Designing a minibinder against a bacterial anti-sigma factor antagonist

The target is a bacterial anti-sigma factor antagonist, or possibly one domain of it. Its binding site spans helices and neighbouring loops, where hydrophobic side chains lie among polar and positively charged ones.

Target sequence: MEIDFRTEGATLVAIVRGRMDTVNTPAFEKAVTGAIEPETTVLAFDLSGLNYICSAGLRVFLSTGKTLKSRGGQLLLAESGGPVRKVFQISGFFTLFKHFDTLDAALAQA

Starting binder, 66 residues: QNEKEEIIAIILAAFPDLWKAIDDPEERKELAERFGKNFKAFVKEEGAGPEGKEEFERVMKELKKQ

A model of the two together, with the target as the first chain:
């Protein structure tokens, strides 16, 4: 699993590729936590390259979203597909976090 | 077949933690109701084994106690 960060305007963008499993979720959480600066309010995930997510991975999104919400910000999801999109859809994740079909749409919202 | 069983397992393992992460009781109730509807619809269309259905009922029963 790989994760890259970049800034698009005021939005922090996390690009996730591969499989997020129980073994690599701690590294994912550390990377996300480390990329968030005190002034970061919007974090958008580009999930187009994410092919699998475990329950521990879902919990990282929850804790990260809570952190951003506590400072008046938000966590956005973009481009999820396949089994990952179904997991988000069925679990009710889309009631917690806005999801966009494209990263550009997420950035326009931000 | 293997993919849908993975999806079911992930969702059933994750949902109690998701539900517990919501502090507002009304939001928790709404999430549990939406999950129940979405999971049943997915199982009806994709098919789930008896074990997956039993675990879903156990999870929903525990959430209703709270």
């Amino acid at each position: 699993m790989e994760i890259d960060f970049r800034t698009e305007g005021a939005t922090l963008v996390a690009i996730v590729r591969g499989r997020m499993d129980t073994v690599n979720t701690p590294a994912f959480e550390k990377a996300v936590t480390g990329a968030i600066e005190p002034e970061t309010t919007v974090l958008a995930f580009d999930l187009s390259g994410l092919n699998y997510i475990c329950s521990a991975g879902l919990r990282v999104f929850l804790s990260t979203g809570k952190t951003l919400k506590s400072r008046g910000g938000q966590l956005l999801l973009a481009e999820s597909g396949g089994p990952v999109r179904k997991v988000f859809q069925i679990s009710g994740f889309f009631t917690l976090f806005k999801h966009f079909d494209t990263l550009d749409a997420a950035l326009a919202q931000a | 077949q293997n993919e849908k069983e993975e999806i079911i397992a992930i969702i059933l393992a994750a949902f109690p933690d998701l539900w517990k992460a919501i502090d507002d009781p009304e939001e928790r109730k709404e999430l549990a109701e939406r999950f129940g509807k979405n999971f049943k619809a997915f199982v009806k269309e994709e098919g789930a084994g008896p074990e997956g259905k039993e675990e879903f009922e156990r999870v929903m029963k525990e959430l209703k106690k709270q």

Every structure and every shift in binding described here is a computer prediction, with no measurement behind it.

At the start, the binder's first helix lays Ile7, Ile10 and Ile11 around target Val87, pairs Asp17 with target Arg59, and sets Leu18 against target Leu62 and Phe93. Its second helix gathers Asn38, Phe39 and Phe42 around target Ile90. Each step alters the best design so far, and its changes are kept only if the result scores above that design. Changed residues always belong to the binder.

Q: Step 1 puts tyrosine in place of Phe15, a first-helix residue that just grazes target Ser91. What does the added hydroxyl do?

A: The variant scores far below the starting design and has no reliable predicted placement on the target. So faint a contact cannot explain this. The ring may sit in a nonpolar space that accommodates a hydroxyl poorly.

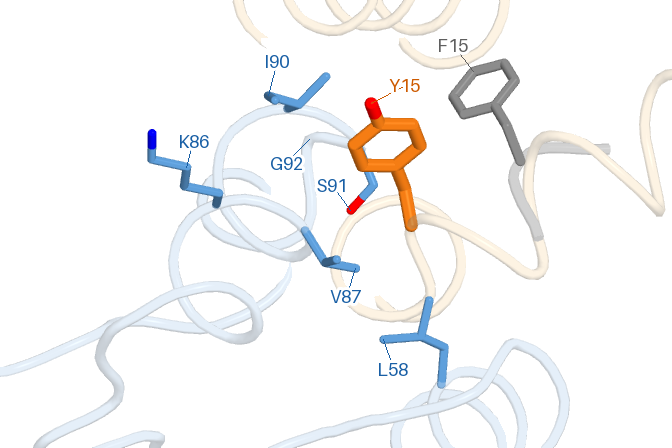
Tyrosine (orange) in place of Phe15 (gray), overlaid on the earlier pose, with target residues including Val87, Ile90 and Ser91 in blue. The close-ups each come from a single predicted structure, whose polar contacts are dashed; the text follows the consensus of the predictions, so the two can differ.

Q: Arg34, in the second helix, only brushes target Thr95. How does step 2 fare with glycine in its place?

A: It scores about level with the start, which stays the best design so far. Gly34 makes no lasting target contact, and the arginine apparently contributes little.

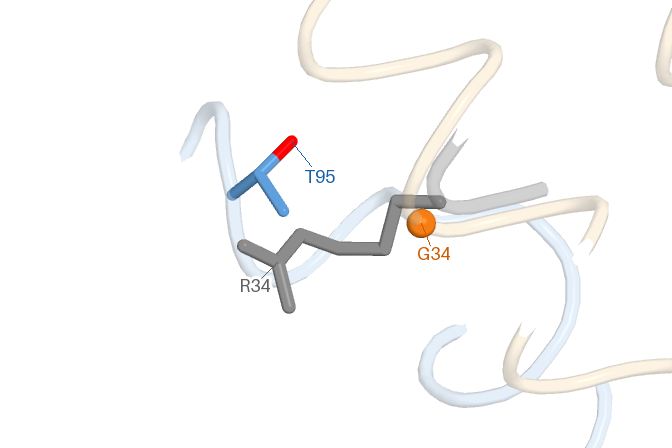
Glycine in place of Arg34, beside target Thr95.

Q: Step 3 tries phenylalanine in place of Trp19, a first-helix residue with no persistent target contact. Does ring size matter here?

A: The score is essentially unchanged, and the change is dropped. Phe19 also stays off the target, so either ring seems to serve.

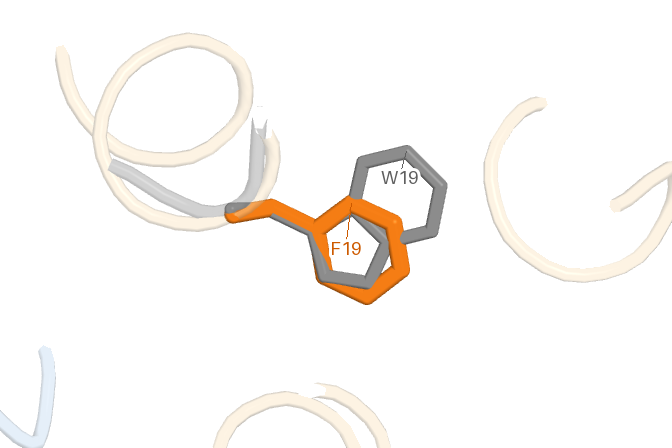
Phenylalanine in place of Trp19, with no target residue near enough to draw.

Q: Step 4 puts methionine in place of Ile11, which rests on target Val87 and Ile90, and glutamine in place of Arg34, near target Thr95. What follows?

A: The pair scores below the start, and its placement is uncertain. Since position 34 tolerates glycine, suspicion falls on the flexible methionine, which may fit less snugly than branched isoleucine, though it is not tested alone.

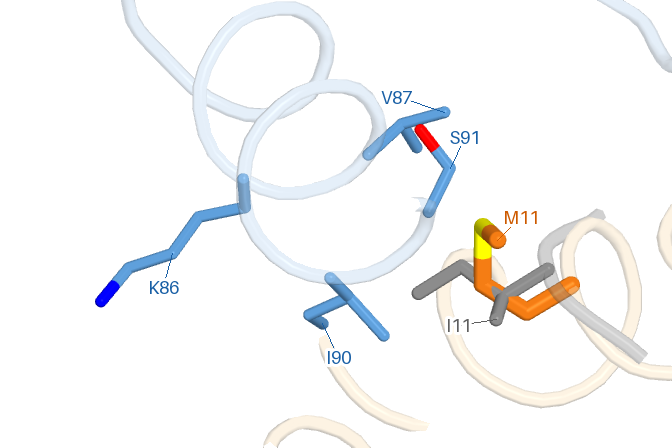
Methionine in place of Ile11, with target Lys86, Val87, Ile90 and Ser91.

Q: In the second helix, Leu31 lies against target Gly92, while Asn38 touches target Ile90 and hydrogen-bonds to the backbone of target Gln89. What happens in step 5, with phenylalanine in place of Leu31 and arginine in place of Asn38?

A: This design scores above the start, and both changes carry forward. Phe31 reaches target Leu96 as well as Gly92, and Arg38 hydrogen-bonds to the target backbone at both Gln89 and Ile90. Binder Ala14 also gains target Leu58, and binder Leu18 gains target Ser91 and Leu96. A broader ring and a longer hydrogen-bond donor may seat the binder more closely, but their shares cannot be separated.

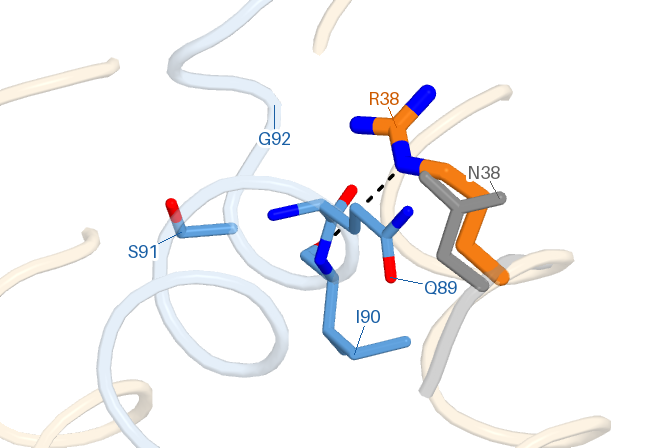
Arginine in place of Asn38, with target Gln89, Ile90, Ser91 and Gly92.

Q: Step 6 puts tyrosine in place of Asp17, the salt-bridge partner of target Arg59, and arginine in place of Phe31, which covers target Gly92 and Leu96. How does it compare?

A: It scores far below the best design so far. Tyr17 still touches target Arg59 but cannot pair with its charge. Arg31 hydrogen-bonds to target Thr95 and touches Leu96, yet binder Leu18 and Ile22 lose that leucine, and binder Arg38 loses its bond to target Gln89. The new hydrogen bonds probably fail to repay these losses.

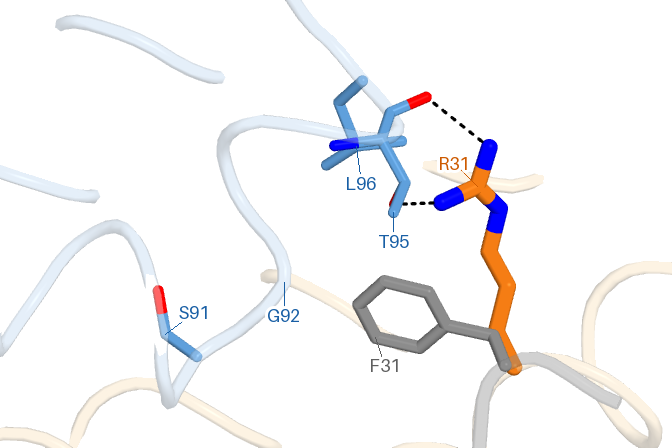
Arginine in place of Phe31, with target Gly92, Thr95 and Leu96.

Q: Ala21, at the end of the first helix, scarcely reaches target Leu62. What comes of tyrosine in its place in step 7?

A: The result scores above the best design so far, and Tyr21 is kept. It lies against target Leu62, Lys66, Leu96 and Phe97, although binder Phe39 eases away from target Ile90. The large ring likely covers a mostly hydrophobic patch that alanine leaves open.

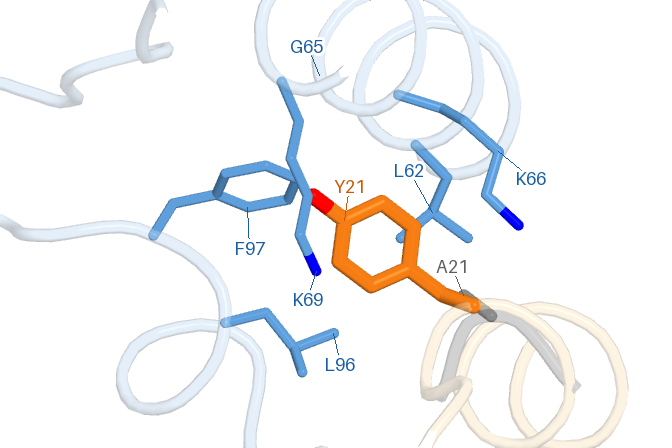
Tyrosine in place of Ala21, with target Leu62, Lys66, Leu96 and Phe97.

Q: Step 8 puts arginine in place of Phe31, tyrosine in place of Phe39 and asparagine in place of Phe42. The first ring meets target Gly92 and Leu96, the second grazes target Ile90, and the third presses against it. What is the effect?

A: The variant scores far below the best design so far, with no dependable binding arrangement. Making three second-helix positions more polar plausibly erodes its hydrophobic face, though no single change can be blamed.

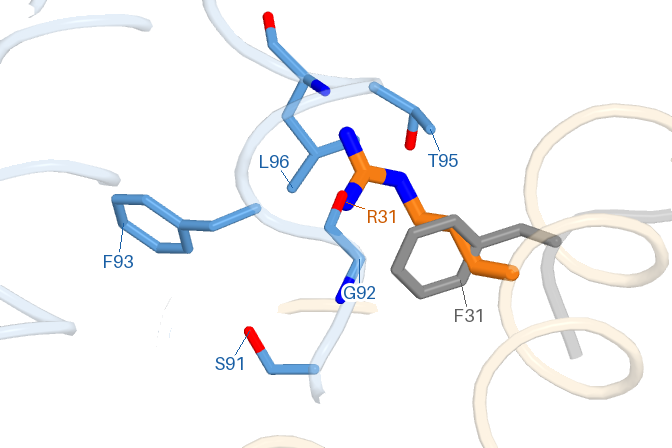
Arginine in place of Phe31, overlaid on the earlier pose, with target Gly92, Thr95 and Leu96.

Q: Ile10 touches target Tyr52, Cys54 and Val87, while Glu30, in the second helix, has no regular target partner. How does step 9 do with threonine in place of Ile10 and arginine in place of Glu30?

A: Its score falls far below the best design so far, and the binder finds no clear position. The contacts do not reveal whether the smaller side chain, the charge reversal or their combination is responsible.

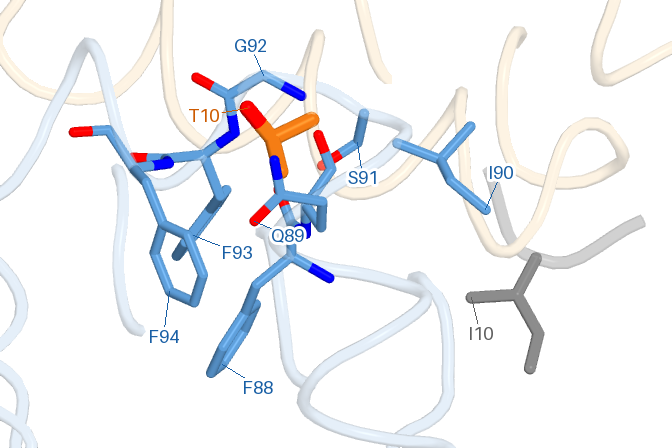
Threonine in place of Ile10, overlaid on the earlier pose, with target residues Phe88 through Phe94.

Q: Step 10 puts glutamine in place of Glu6, lysine in place of Leu18 and leucine in place of Tyr21. Glu6 hydrogen-bonds to target Tyr52, and the other two share target Leu62 and Leu96. Where does this land?

A: It scores far below the best design so far and lacks a trustworthy pose. Burying lysine's charge among hydrophobic residues is a likely cost, but the other changes may contribute.

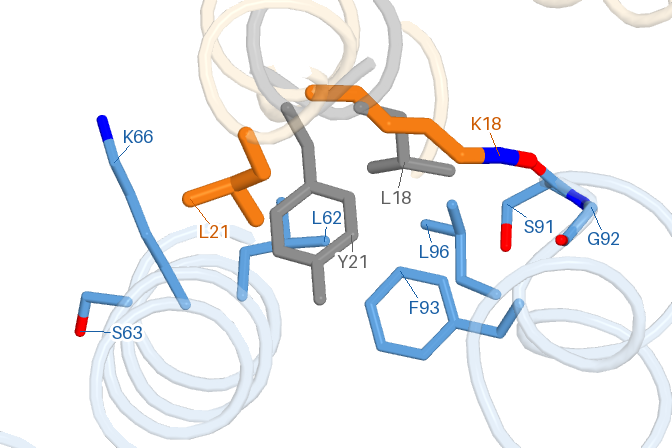
Lysine in place of Leu18 and leucine in place of Tyr21, with target Leu62, Lys66, Phe93 and Leu96.

Q: Leu18 nestles among target Leu62, Ser91, Phe93 and Leu96. What if step 11 simply puts glycine in its place?

A: This single change scores far below the best design so far, leaving no convincing complex. Removing the side chain probably opens a cavity in the middle of the interface, and may also loosen the helix.

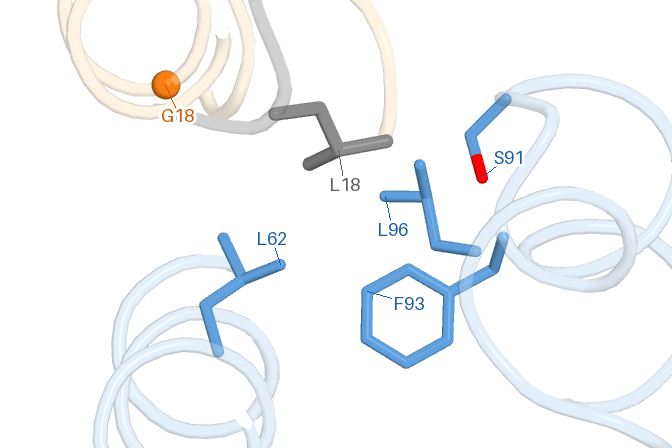
Glycine in place of Leu18, overlaid on the earlier pose, with target Leu62, Ser91, Phe93 and Leu96.

Q: Step 12 puts methionine in place of Glu6, glycine in place of Ile10 and proline in place of Ala14. Glu6 and Ile10 both touch target Tyr52, and Ala14 meets target Ser55 and Leu58. How does the design respond?

A: It scores far below the best design so far, and its docking is unresolved. Proline lacks the backbone hydrogen a helix needs, so it may distort the first helix, while the other changes remove a hydrogen-bonding group and a packing side chain.

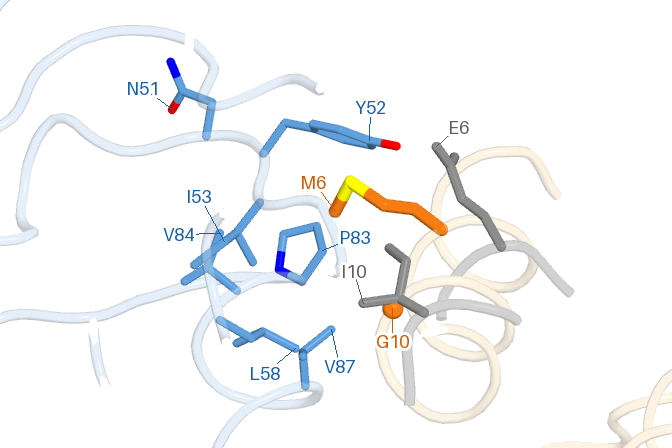
Glycine in place of Ile10 and methionine in place of Glu6, with target Tyr52, Ile53 and Val87.

Q: Tyr21 contacts target Leu62, Lys66, Leu96 and Phe97, and Phe31 contacts target Gly92 and Leu96. What does step 13 yield with leucine in place of each?

A: The double change scores far below the best design so far, without a settled pose. Leucines may cover the area around target Leu96 less fully than rings do. That hardly explains the size of the drop, since the starting design has neither ring.

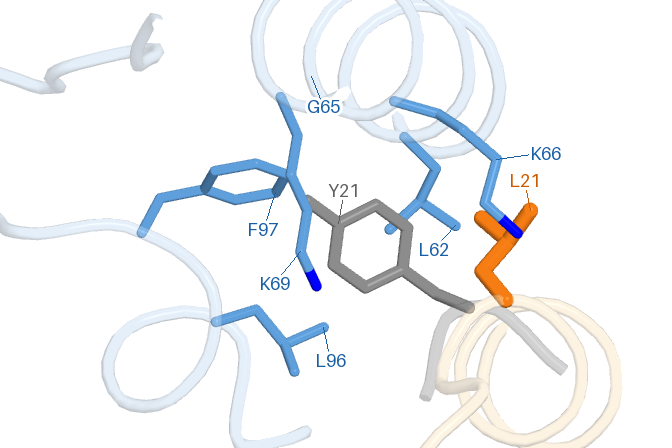
Leucine in place of Tyr21, overlaid on the earlier pose, with target Leu62, Lys66, Leu96 and Phe97.

Q: Step 14 puts aspartate in place of Phe42, which leans on target Ile90 from the second helix. What results?

A: The score lands far below the best design so far, and no placement is predicted with confidence. A short, charged side chain is presumably a poor partner for isoleucine, and the ring may also support the binder's own fold.

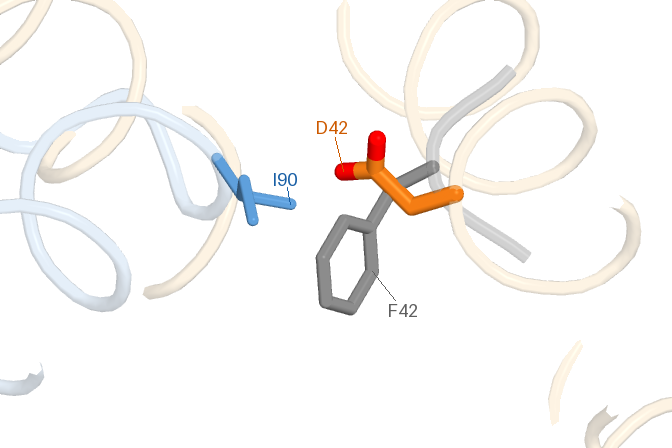
Aspartate in place of Phe42, overlaid on the earlier pose, beside target Ile90.

Q: Step 15 puts lysine in place of Glu6, asparagine in place of Phe15 and isoleucine in place of Phe31. The old residues respectively bond to target Tyr52, skim target Ser91, and cover target Gly92 and Leu96. How do the three do together?

A: They score far below the best design so far, with the binder's position in doubt. Losing two rings may weaken packing, and lysine may suit a site bearing positive charges poorly. The causes remain entangled.

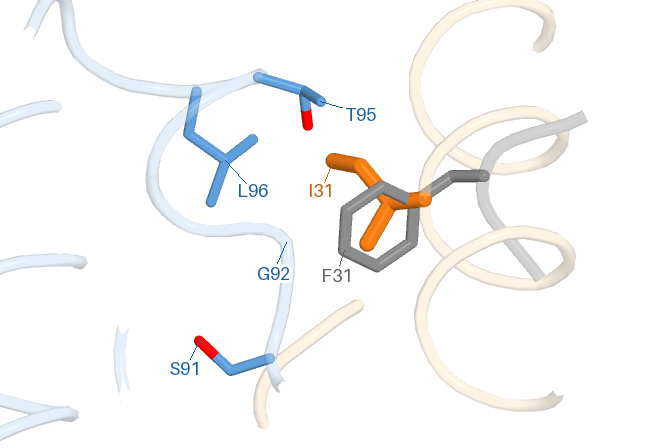
Isoleucine in place of Phe31, with target Gly92, Thr95 and Leu96.

Q: Step 16 puts proline in place of Leu18, which sits among target Leu62, Phe93 and Leu96, and asparagine in place of Arg38, which bonds to the target backbone at Gln89 and Ile90. What is the outcome?

A: The variant scores below the best design so far. Pro18 holds no steady contact, and Asn38 bonds only to target Gln89 while touching Ile90. The first helix seems to shift: Asp17 loses its salt bridge, Tyr21 trades target Lys66 for Arg59, Phe15 settles on target Ser91, and binder Lys20 gains a backbone hydrogen bond with target Lys66. These new contacts may explain why the drop is smaller than with Gly18.

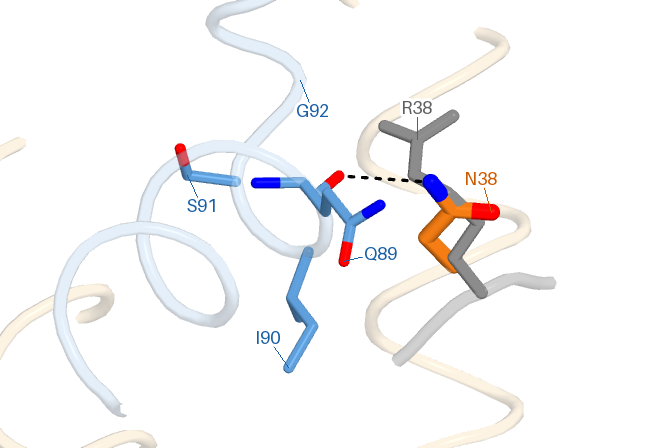
Asparagine in place of Arg38, with target Gln89, Ile90, Ser91 and Gly92.

Q: Step 17 puts methionine in place of Ile10, glycine in place of Ala13 and leucine in place of Phe15. Ile10 meets target Tyr52, Cys54 and Val87, Ala13 brushes target Ser55 and Arg59, and Phe15 grazes target Ser91. Which way does the score go?

A: It comes in below the best design so far. Met10 misses target Cys54, Gly13 only skims target Ser55, and Leu15 leaves the target. Binder Glu6 also loses its hydrogen bond to target Tyr52, Ala14 loses target Ser55, and Leu18 loses target Leu96, suggesting a looser fit along the whole helix.

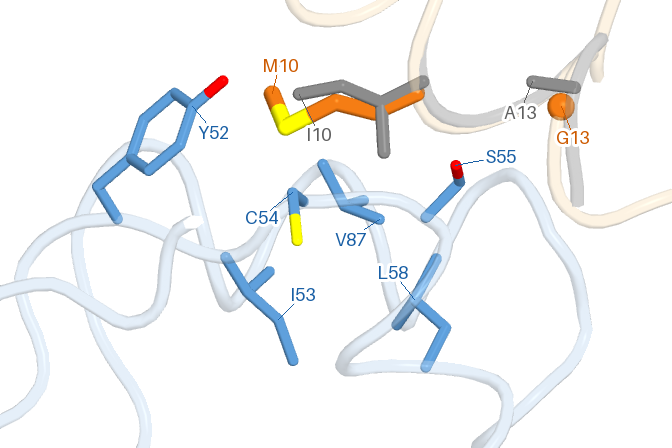
Methionine in place of Ile10 and glycine in place of Ala13, with target Tyr52, Cys54, Ser55 and Val87.

Q: Step 18 puts lysine in place of Glu3, leucine in place of Ala13 and arginine in place of Phe39. Glu3 touches target Pro83 and forms a salt bridge with target Lys86. Ala13 lightly meets target Ser55 and Arg59, as Phe39 does target Ile90. What happens?

A: The design scores far below the best design so far and has no well-defined pose. Lys3 may repel target Lys86, Leu13 may crowd the interface, and Arg39 brings charge to a hydrophobic face. Any of these could contribute.

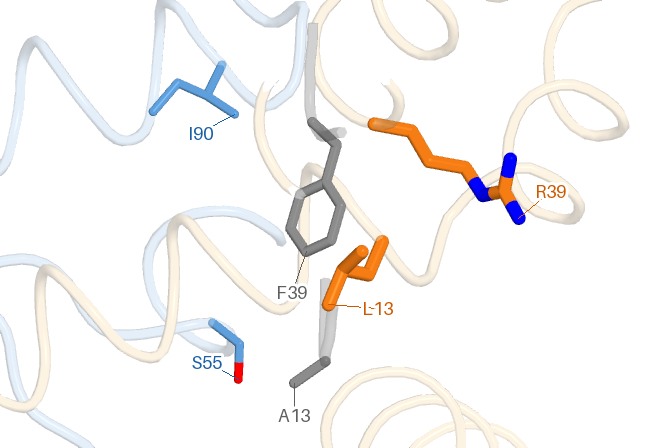
Leucine in place of Ala13 and arginine in place of Phe39, overlaid on the earlier pose, with target Ser55 and Ile90.

Q: Step 19 puts alanine in place of Glu5, threonine in place of Ile10 and glycine in place of Ala14. Glu5 has no consistent target contact, Ile10 touches target Tyr52, Cys54 and Val87, and Ala14 touches target Ser55 and Leu58. How does this first helix compare?

A: It scores above the best design so far, and all three changes are kept. Thr10 hydrogen-bonds to the backbone of target Ile53 and fits against target Ile53, Cys54, Leu58 and Val87. Gly14 only grazes the alanine's former partners, and Ala5 stays off the target. Binder Glu6 exchanges its hydrogen bond to target Tyr52 for a salt bridge with target Arg19, while binder Arg38 and Phe39 close onto target Ile90. Glycine may let the helix approach closely enough for threonine to bond. Threonine also appears in the low-scoring step 9, so the accompanying changes evidently matter.

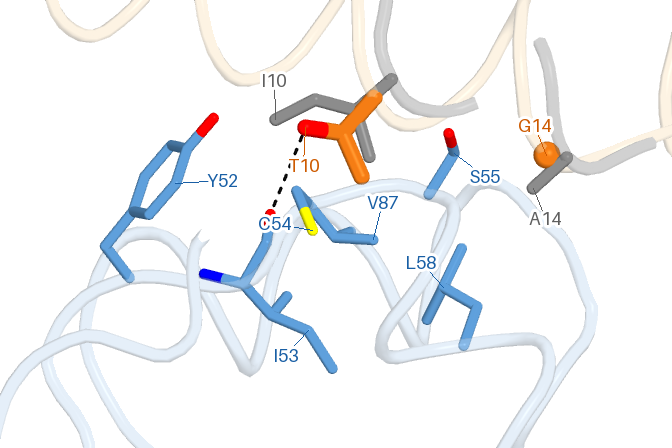
Threonine in place of Ile10 and glycine in place of Ala14, with target Ile53, Cys54, Ser55, Leu58 and Val87.

The design from step 19 is the best overall and scores far above the start, with a confidently predicted interface. It carries Ala5, Thr10, Gly14, Tyr21, Phe31 and Arg38.

Final binder: QNEKAEIIATILAGFPDLWKYIDDPEERKEFAERFGKRFKAFVKEEGAGPEGKEEFERVMKELKKQ

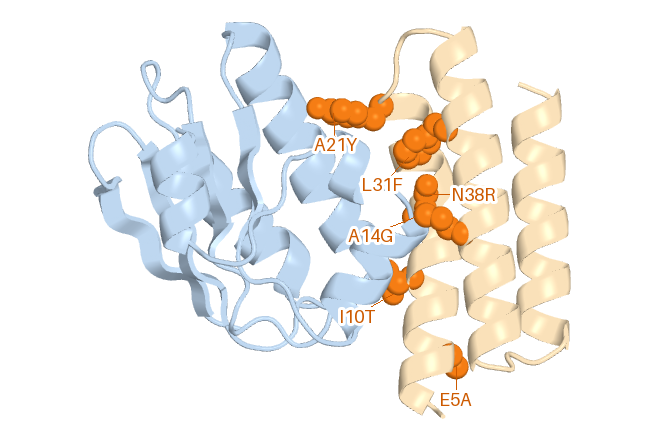
The final complex, with the target pale blue, the binder pale orange and side chains that differ from the start as orange spheres.

The predictions favor a binder that covers two hydrophobic areas of this target. Around target Leu62, Phe93 and Leu96, they favor leucine at binder position 18 and tyrosine at 21, each supported by a single change, along with phenylalanine at 31, supported only in combination. Around target Val87 and Ile90, the best model uses Ile7, Ile11, Phe35, Phe39 and Phe42. Binder Phe15 is also worth keeping despite its slight target contact.

At the edges, the favored polar side chains have specific partners: acidic residues at binder positions 6 and 17 for target Arg19 and Arg59, and hydrogen-bond donors at 10 and 38 for the target backbone. Thr10 is favored in company with Gly14 and Ala5, and Arg38 in company with Phe31. Binder positions 19 and 34 appear more forgiving. Predicted binding suffers in designs that strip the side chain from position 18, add a hydroxyl at 15, put charge at 18, 31, 39 or 42, or place proline in the first helix, though several of these are seen only alongside other changes.